The surface this nanobody covers is a patch of helices and adjoining loops on a LysR family transcriptional regulator from Pseudomonas aeruginosa. All structures and effects described here come from computation, and none from experiment.

The target sequence is: MKTLGFSDDFDLYISVALTGSFSETGRVFEMPASSVMRRINNLEEKLETRLINRSTKKLVLTETGALFLKHARKISENINQARNEIKEHTSSAVGINLANK

The starting nanobody, the first running best, is: EVQLVESGGGLVQPGGSLRLSCAASGGTFEGDSMGWFRQAPGKEREFVAAILLNSTITAYADSVKGRFTISADNSKNTAYLQMNSLKPEDTAVYYCAKRDVLLGFDWGQGTLVTVSS

Numbering runs sequentially along each chain rather than by an antibody scheme. Replacements are always in the binder, and the residues they touch are the target's.

What's the likely effect of I to V at position 51 with L to P at position 103? In CDR2, I51 grazes target L18, while the backbone of L103 in CDR3 hydrogen-bonds to K58. Likely a loss in binding. The mutant has no reliable pose. Proline restricts the backbone and may disturb that bond, though either replacement could be responsible.

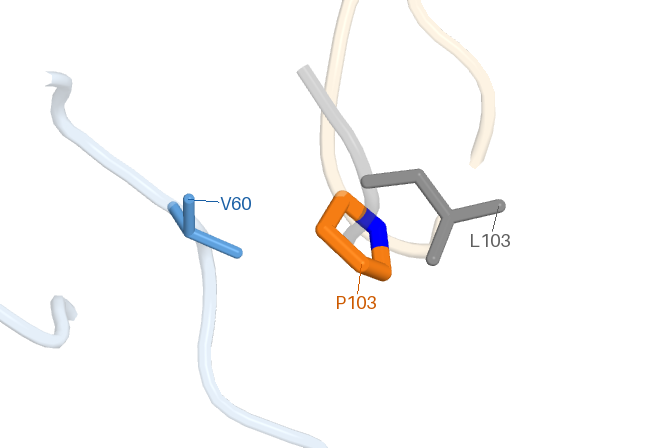
L to P at position 103 near target V60, with the old side chain gray, the new one orange and the target blue. In every panel, a dashed line is a polar contact in that particular model; the description keeps to bonds found in a majority of the models.

Tell me whether S to W at position 33 with T to I at position 58 leaves binding better or worse. Binder S33, in CDR1, rests on target L18 and hydrogen-bonds to its backbone; T58 only brushes L18. Worse, by prediction. No convincing complex emerges, perhaps because tryptophan is too large for the serine's place.

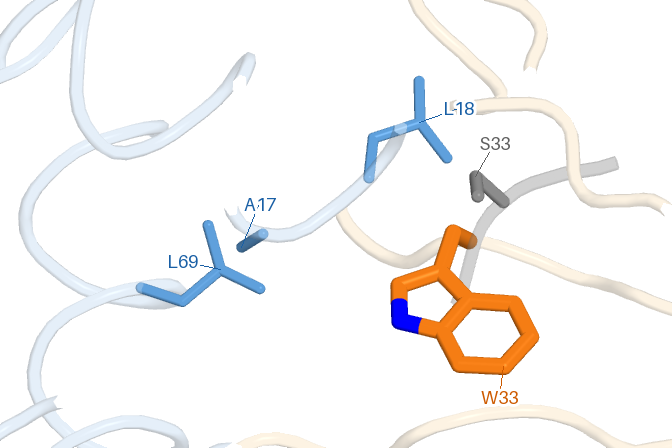
S to W at position 33, with target A17, L18 and L69.

What happens when the binder carries S to L at position 33 and F to Y at position 105? The serine has the same L18 contacts, and F105 in CDR3 skims target T19. Binding probably deteriorates, with the pose again uncertain. Both larger residues at 33 remove the hydroxyl and may crowd L18, but neither is tested alone.

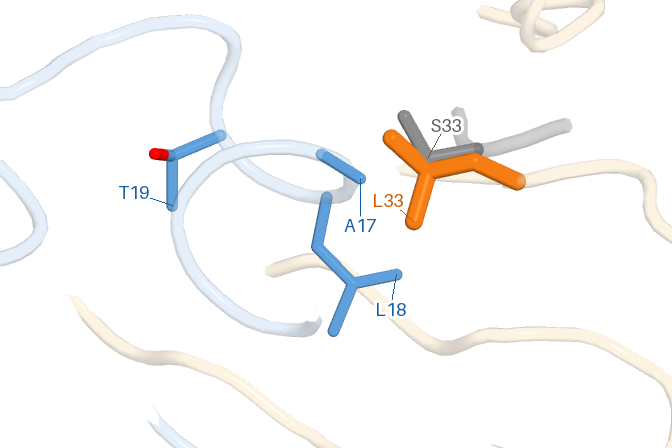
S to L at position 33, with target A17, L18 and T19.

True or false: S to A at position 55 with I to R at position 57 changes binding very little. In CDR2, S55 hydrogen-bonds to target E77 and I57 leans on I14. False; predicted binding deteriorates. The mutant cannot be placed with confidence. Alanine cannot make the serine's bond, and arginine brings charge to a nonpolar contact, so either may hurt.

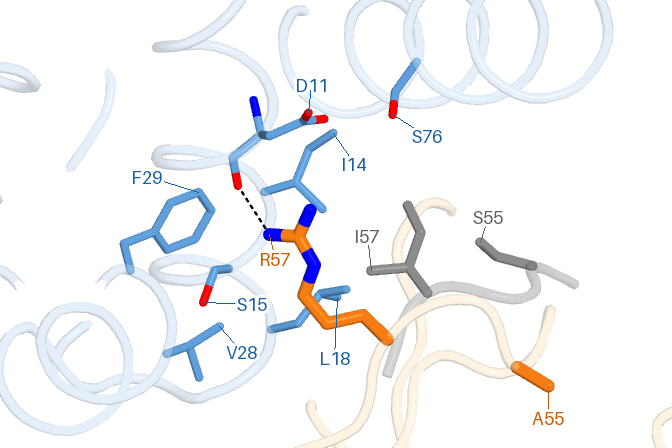
S to A at position 55 and I to R at position 57, with target residues including I14, L18 and S76.

Is binding enhanced by L to F at position 52? This CDR2 leucine lies against target L18 and R73. Yes, in the model, and the mutant becomes the running best. Phenylalanine keeps both contacts and adds A17 and L69. Binder S33 and N54 lose their hydrogen bonds to L18 and R73, so fuller coverage of this largely nonpolar patch seems to outweigh them.

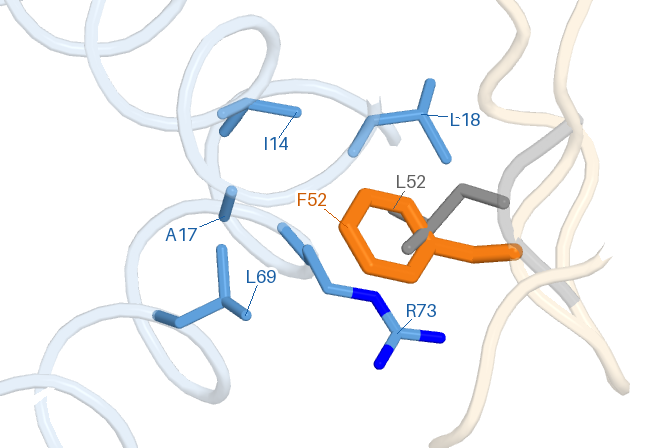
L to F at position 52, with target I14, A17, L18, L69 and R73.

What's the likely effect of R to T at position 99 with G to L at position 104? In CDR3, R99 lies on target G20 and hydrogen-bonds to the backbone of A17 and L59; G104 hardly meets V60. Likely a loss in binding. Neither new residue holds a steady contact, and the backbone pairing with L61 shifts from binder V101 to L102. Threonine is probably too short to replace arginine's bridge, and leucine may reshape the loop.

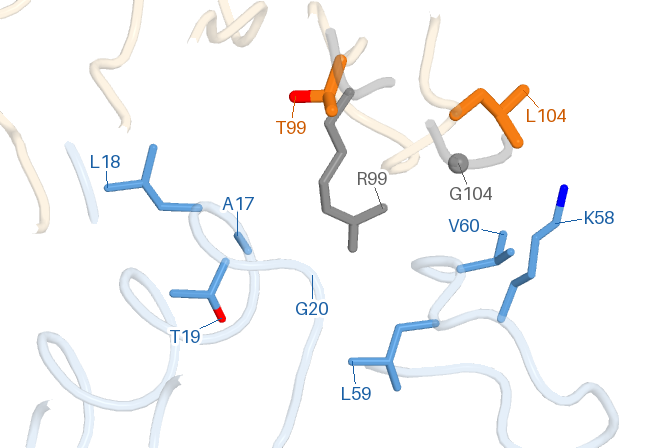
R to T at position 99 and G to L at position 104, with target A17, G20, L59 and V60.

Tell me whether T to I at position 56 with A to M at position 59 leaves binding better or worse. These CDR2 residues just graze target E77 and L18, respectively. Neither; predicted binding looks about equal, and the running best stays. Isoleucine reaches N80 and methionine reaches S15 and V28, but these added contacts bring no evident benefit.

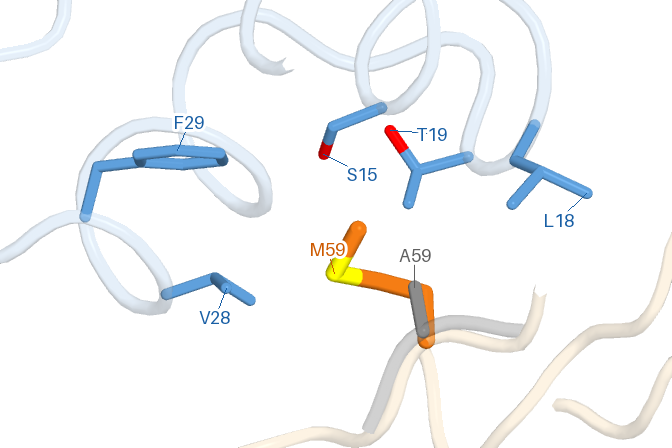
A to M at position 59, with target S15, L18 and V28.

What happens when the binder carries F to I at position 52 and T to A at position 58? F52 covers target A17, L18, L69 and R73, while T58 brushes L18. Binding probably deteriorates sharply. No dependable pose remains. Losing the broad ring is the likelier cause, since the threonine touches so little.

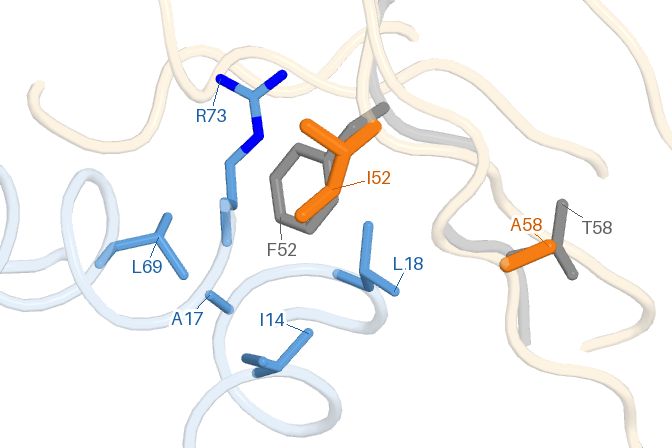
F to I at position 52 and T to A at position 58, with target A17, L18, L69 and R73.

True or false: G to L at position 31 with V to P at position 101 changes binding very little. G31 in CDR1 scarcely meets target R73; V101 rests on L61 and pairs with it, backbone to backbone. False; predicted binding improves, and both replacements carry forward. Leucine lies along A66, L69, K70 and R73, while proline keeps the L61 contacts and adds L69. Binder F52 loses A17 and L53 loses a bond to R73, but together the new residues probably enclose L69 better.

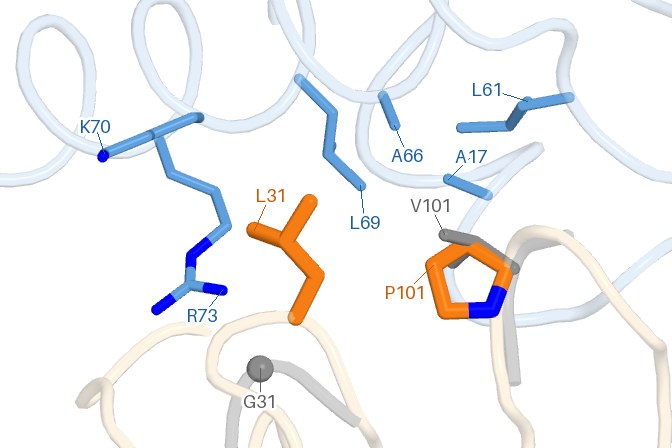
G to L at position 31 and V to P at position 101, with target L61, A66, L69, K70 and R73.

Is binding enhanced by A to D at position 50? This CDR2 alanine sits against target L18. No, it is predicted to be greatly diminished. The mutant finds no reliable pose, probably because a carboxylate pressed against leucine gives up water without gaining a polar partner.

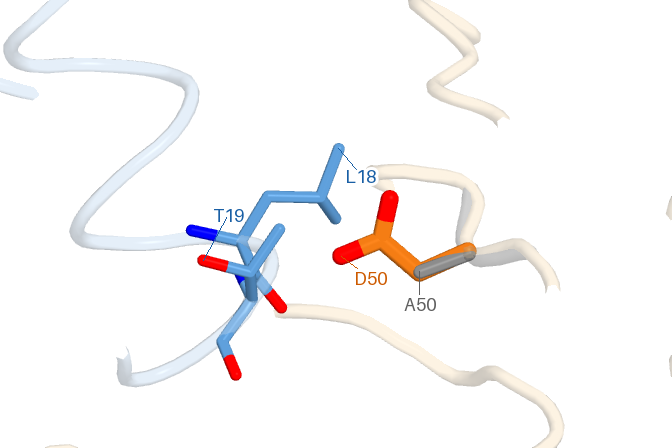
A to D at position 50, overlaid on the earlier pose, with target L18 and T19.

What's the likely effect of L to D at position 31 with F to I at position 52? L31 lines target A66, L69, K70 and R73, and F52 now covers I14, L18, L69 and R73. Likely a large loss in binding. Aspartate forms salt bridges with K70 and R73 but leaves A66 and L69, while isoleucine keeps only L18 and R73. The charge pairs apparently cannot make up for the lost nonpolar packing.

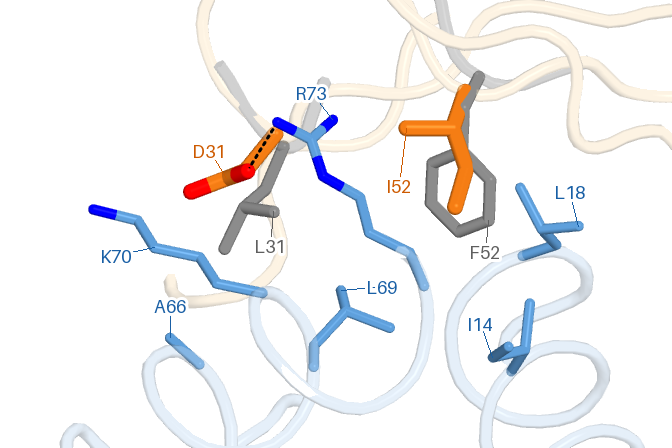
L to D at position 31 and F to I at position 52, with target I14, L18, L69, K70 and R73.

Tell me whether E to W at position 30 with L to S at position 102 leaves binding better or worse. Binder E30 packs and forms a salt bridge with target K70, and its backbone hydrogen-bonds to R73; L102 touches L61, E63 and A66. Much worse, by prediction, with no trustworthy pose. The mutant removes both a charge pair and a hydrophobic contact, and their costs cannot be separated.

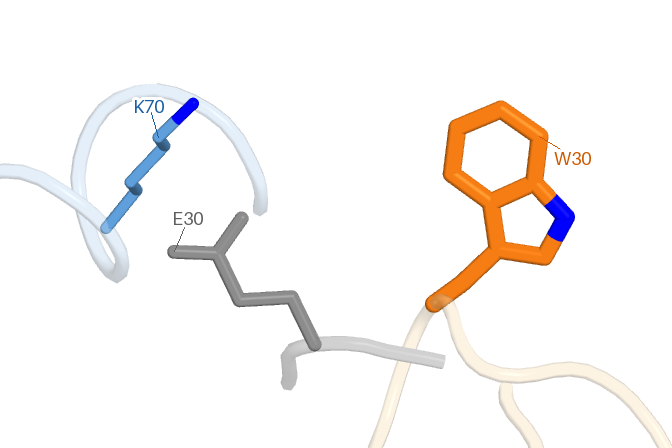
E to W at position 30, overlaid on the earlier pose, with target K70.

What happens when the binder carries E to Y at position 30 and T to H at position 56? The glutamate engages target K70 and R73 as before, and T56 skims E77. Binding probably deteriorates steeply, and the placement is uncertain. Two mutants now suggest that an aromatic ring is a poor substitute for an acid beside these basic residues.

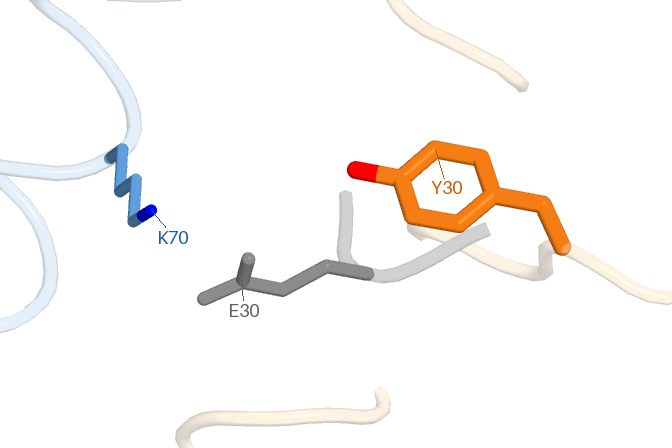
E to Y at position 30, overlaid on the earlier pose, with target K70.

True or false: L to F at position 31 with P to T at position 101 changes binding very little. L31 spans target A66, L69, K70 and R73, and P101 touches L61 and L69. False; predicted binding deteriorates greatly. Phenylalanine retains just A66 and K70, and threonine keeps the L61 packing and backbone bond. Both let go of L69, a plausible cause, and neighboring contacts also thin out.

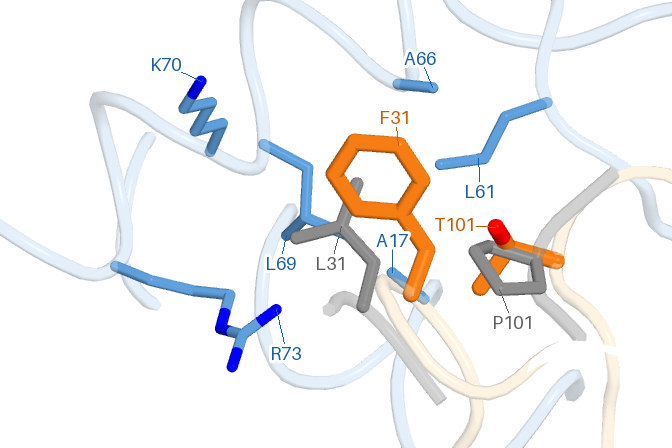
L to F at position 31 and P to T at position 101, with target L61, A66, L69 and K70.

Is binding enhanced by L to P at position 31 with N to W at position 54? The leucine runs along the target helix from A66 to R73, while N54 only brushes R73 and E77. No, it is expected to be much diminished. No credible pose appears. Proline may lack leucine's reach or bend CDR1, and tryptophan may crowd the helix.

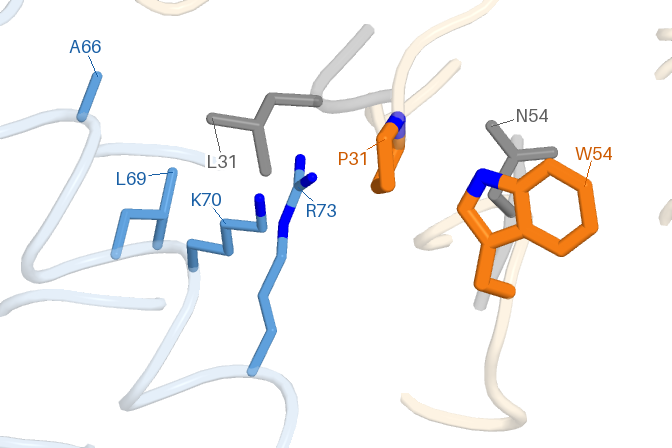
L to P at position 31 and N to W at position 54, with target A66, L69, K70 and R73.

What's the likely effect of I to V at position 57 with L to S at position 103? I57 contacts target I14, R73 and E77, and L103 now only grazes K58 and V60. Likely a gain in binding, making this the running best. Valine keeps R73 and E77, and the serine's backbone hydrogen-bonds to K58. Binder E30 adds a salt bridge with R73, F47 reaches V28 and S55 packs against R73, so the smaller side chains may let the whole interface settle.

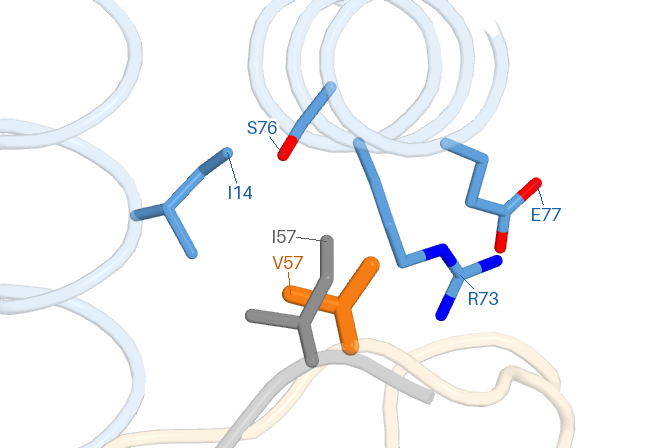
I to V at position 57, with target I14, R73, S76 and E77.

Tell me whether E to D at position 30 with T to A at position 58 leaves binding better or worse. Binder E30 forms salt bridges with target K70 and R73, while T58 brushes L18. Better, by prediction, and both replacements are kept. Aspartate gives up K70 but holds the salt bridge and backbone bond to R73, alanine still brushes L18, and binder V57 gains I14. The contacts don't clearly explain the gain.

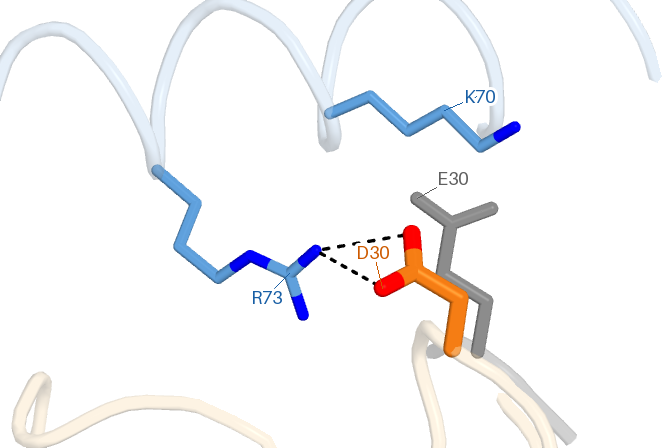
E to D at position 30, with target K70 and R73.

What happens when the binder carries A to V at position 50 and R to L at position 99? A50 abuts target L18, and R99 hydrogen-bonds to the backbone of A17 and L59. Binding probably deteriorates severely, leaving no convincing pose. Leucine's side chain cannot make those bonds, and valine may be too bulky against L18.

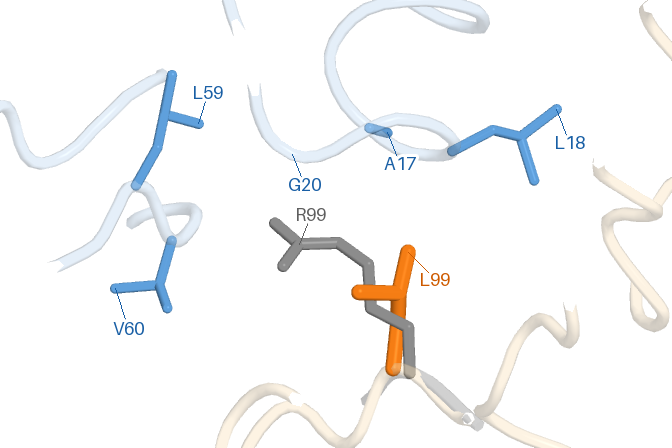
R to L at position 99, overlaid on the earlier pose, with target A17, L18, G20 and L59.

True or false: L to Y at position 31 with R to N at position 99 changes binding very little. L31 now touches target A66, L69 and K70, and R99 bridges A17 and L59. False; predicted binding deteriorates. Tyrosine misses L69, as phenylalanine did, asparagine bonds only to A17, and binder D30 loses its salt bridge with R73. Any of these losses could contribute.

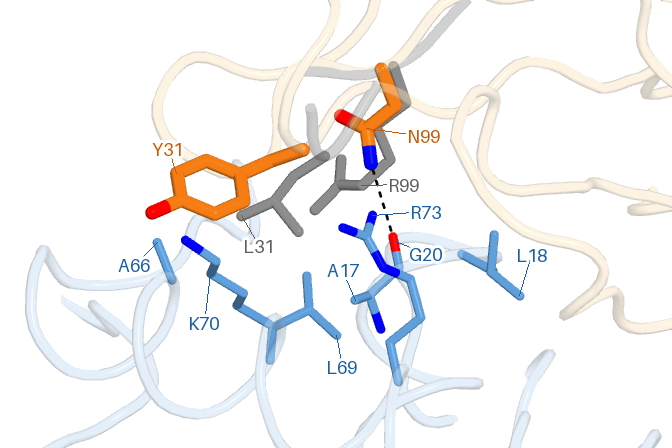
L to Y at position 31 and R to N at position 99, with target A17, A66, L69, K70 and R73.

The best design overall carries D30, L31, F52, V57, A58, P101 and S103. It is predicted to bind far better than the start, with a confidently modelled interface.

Its sequence is: EVQLVESGGGLVQPGGSLRLSCAASGGTFDLDSMGWFRQAPGKEREFVAAIFLNSTVAAYADSVKGRFTISADNSKNTAYLQMNSLKPEDTAVYYCAKRDPLSGFDWGQGTLVTVSS

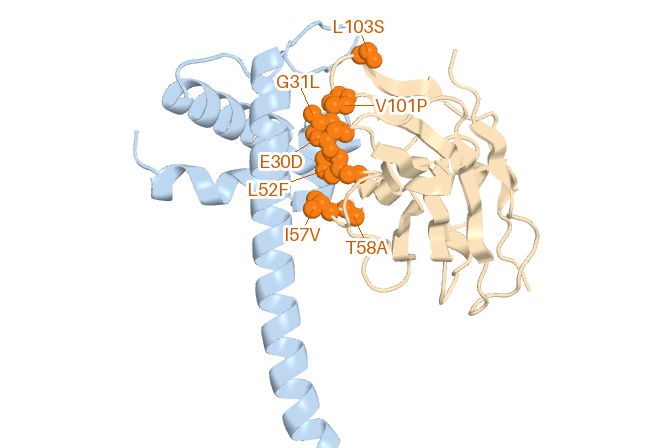
The final complex, with the target pale blue, the binder pale orange and side chains that differ from the start as orange spheres.

The predictions favor a binder that covers target L18 and L69 with well-fitted nonpolar side chains: phenylalanine at 52, leucine at 31, proline at 101 and a small alanine at 50. Around these, they favor an acid at 30 facing R73, serine at 55 for E77, valine at 57 near I14, and arginine at 99 reaching the backbone of A17 and L59. CDR3 adds backbone bonds from 101 and 103 to L61 and K58, and packs leucine at 102 against L61 and A66, while framework F47 covers T19, E24 and V28.

The predictions disfavor an acid at 50 or 31, rings at 30 or 31, larger residues at 33, isoleucine at 52 and shorter side chains at 99. Only the phenylalanine at 52 and the aspartate at 50 are tested alone, so the other preferences are inferred from paired replacements and modelled contacts.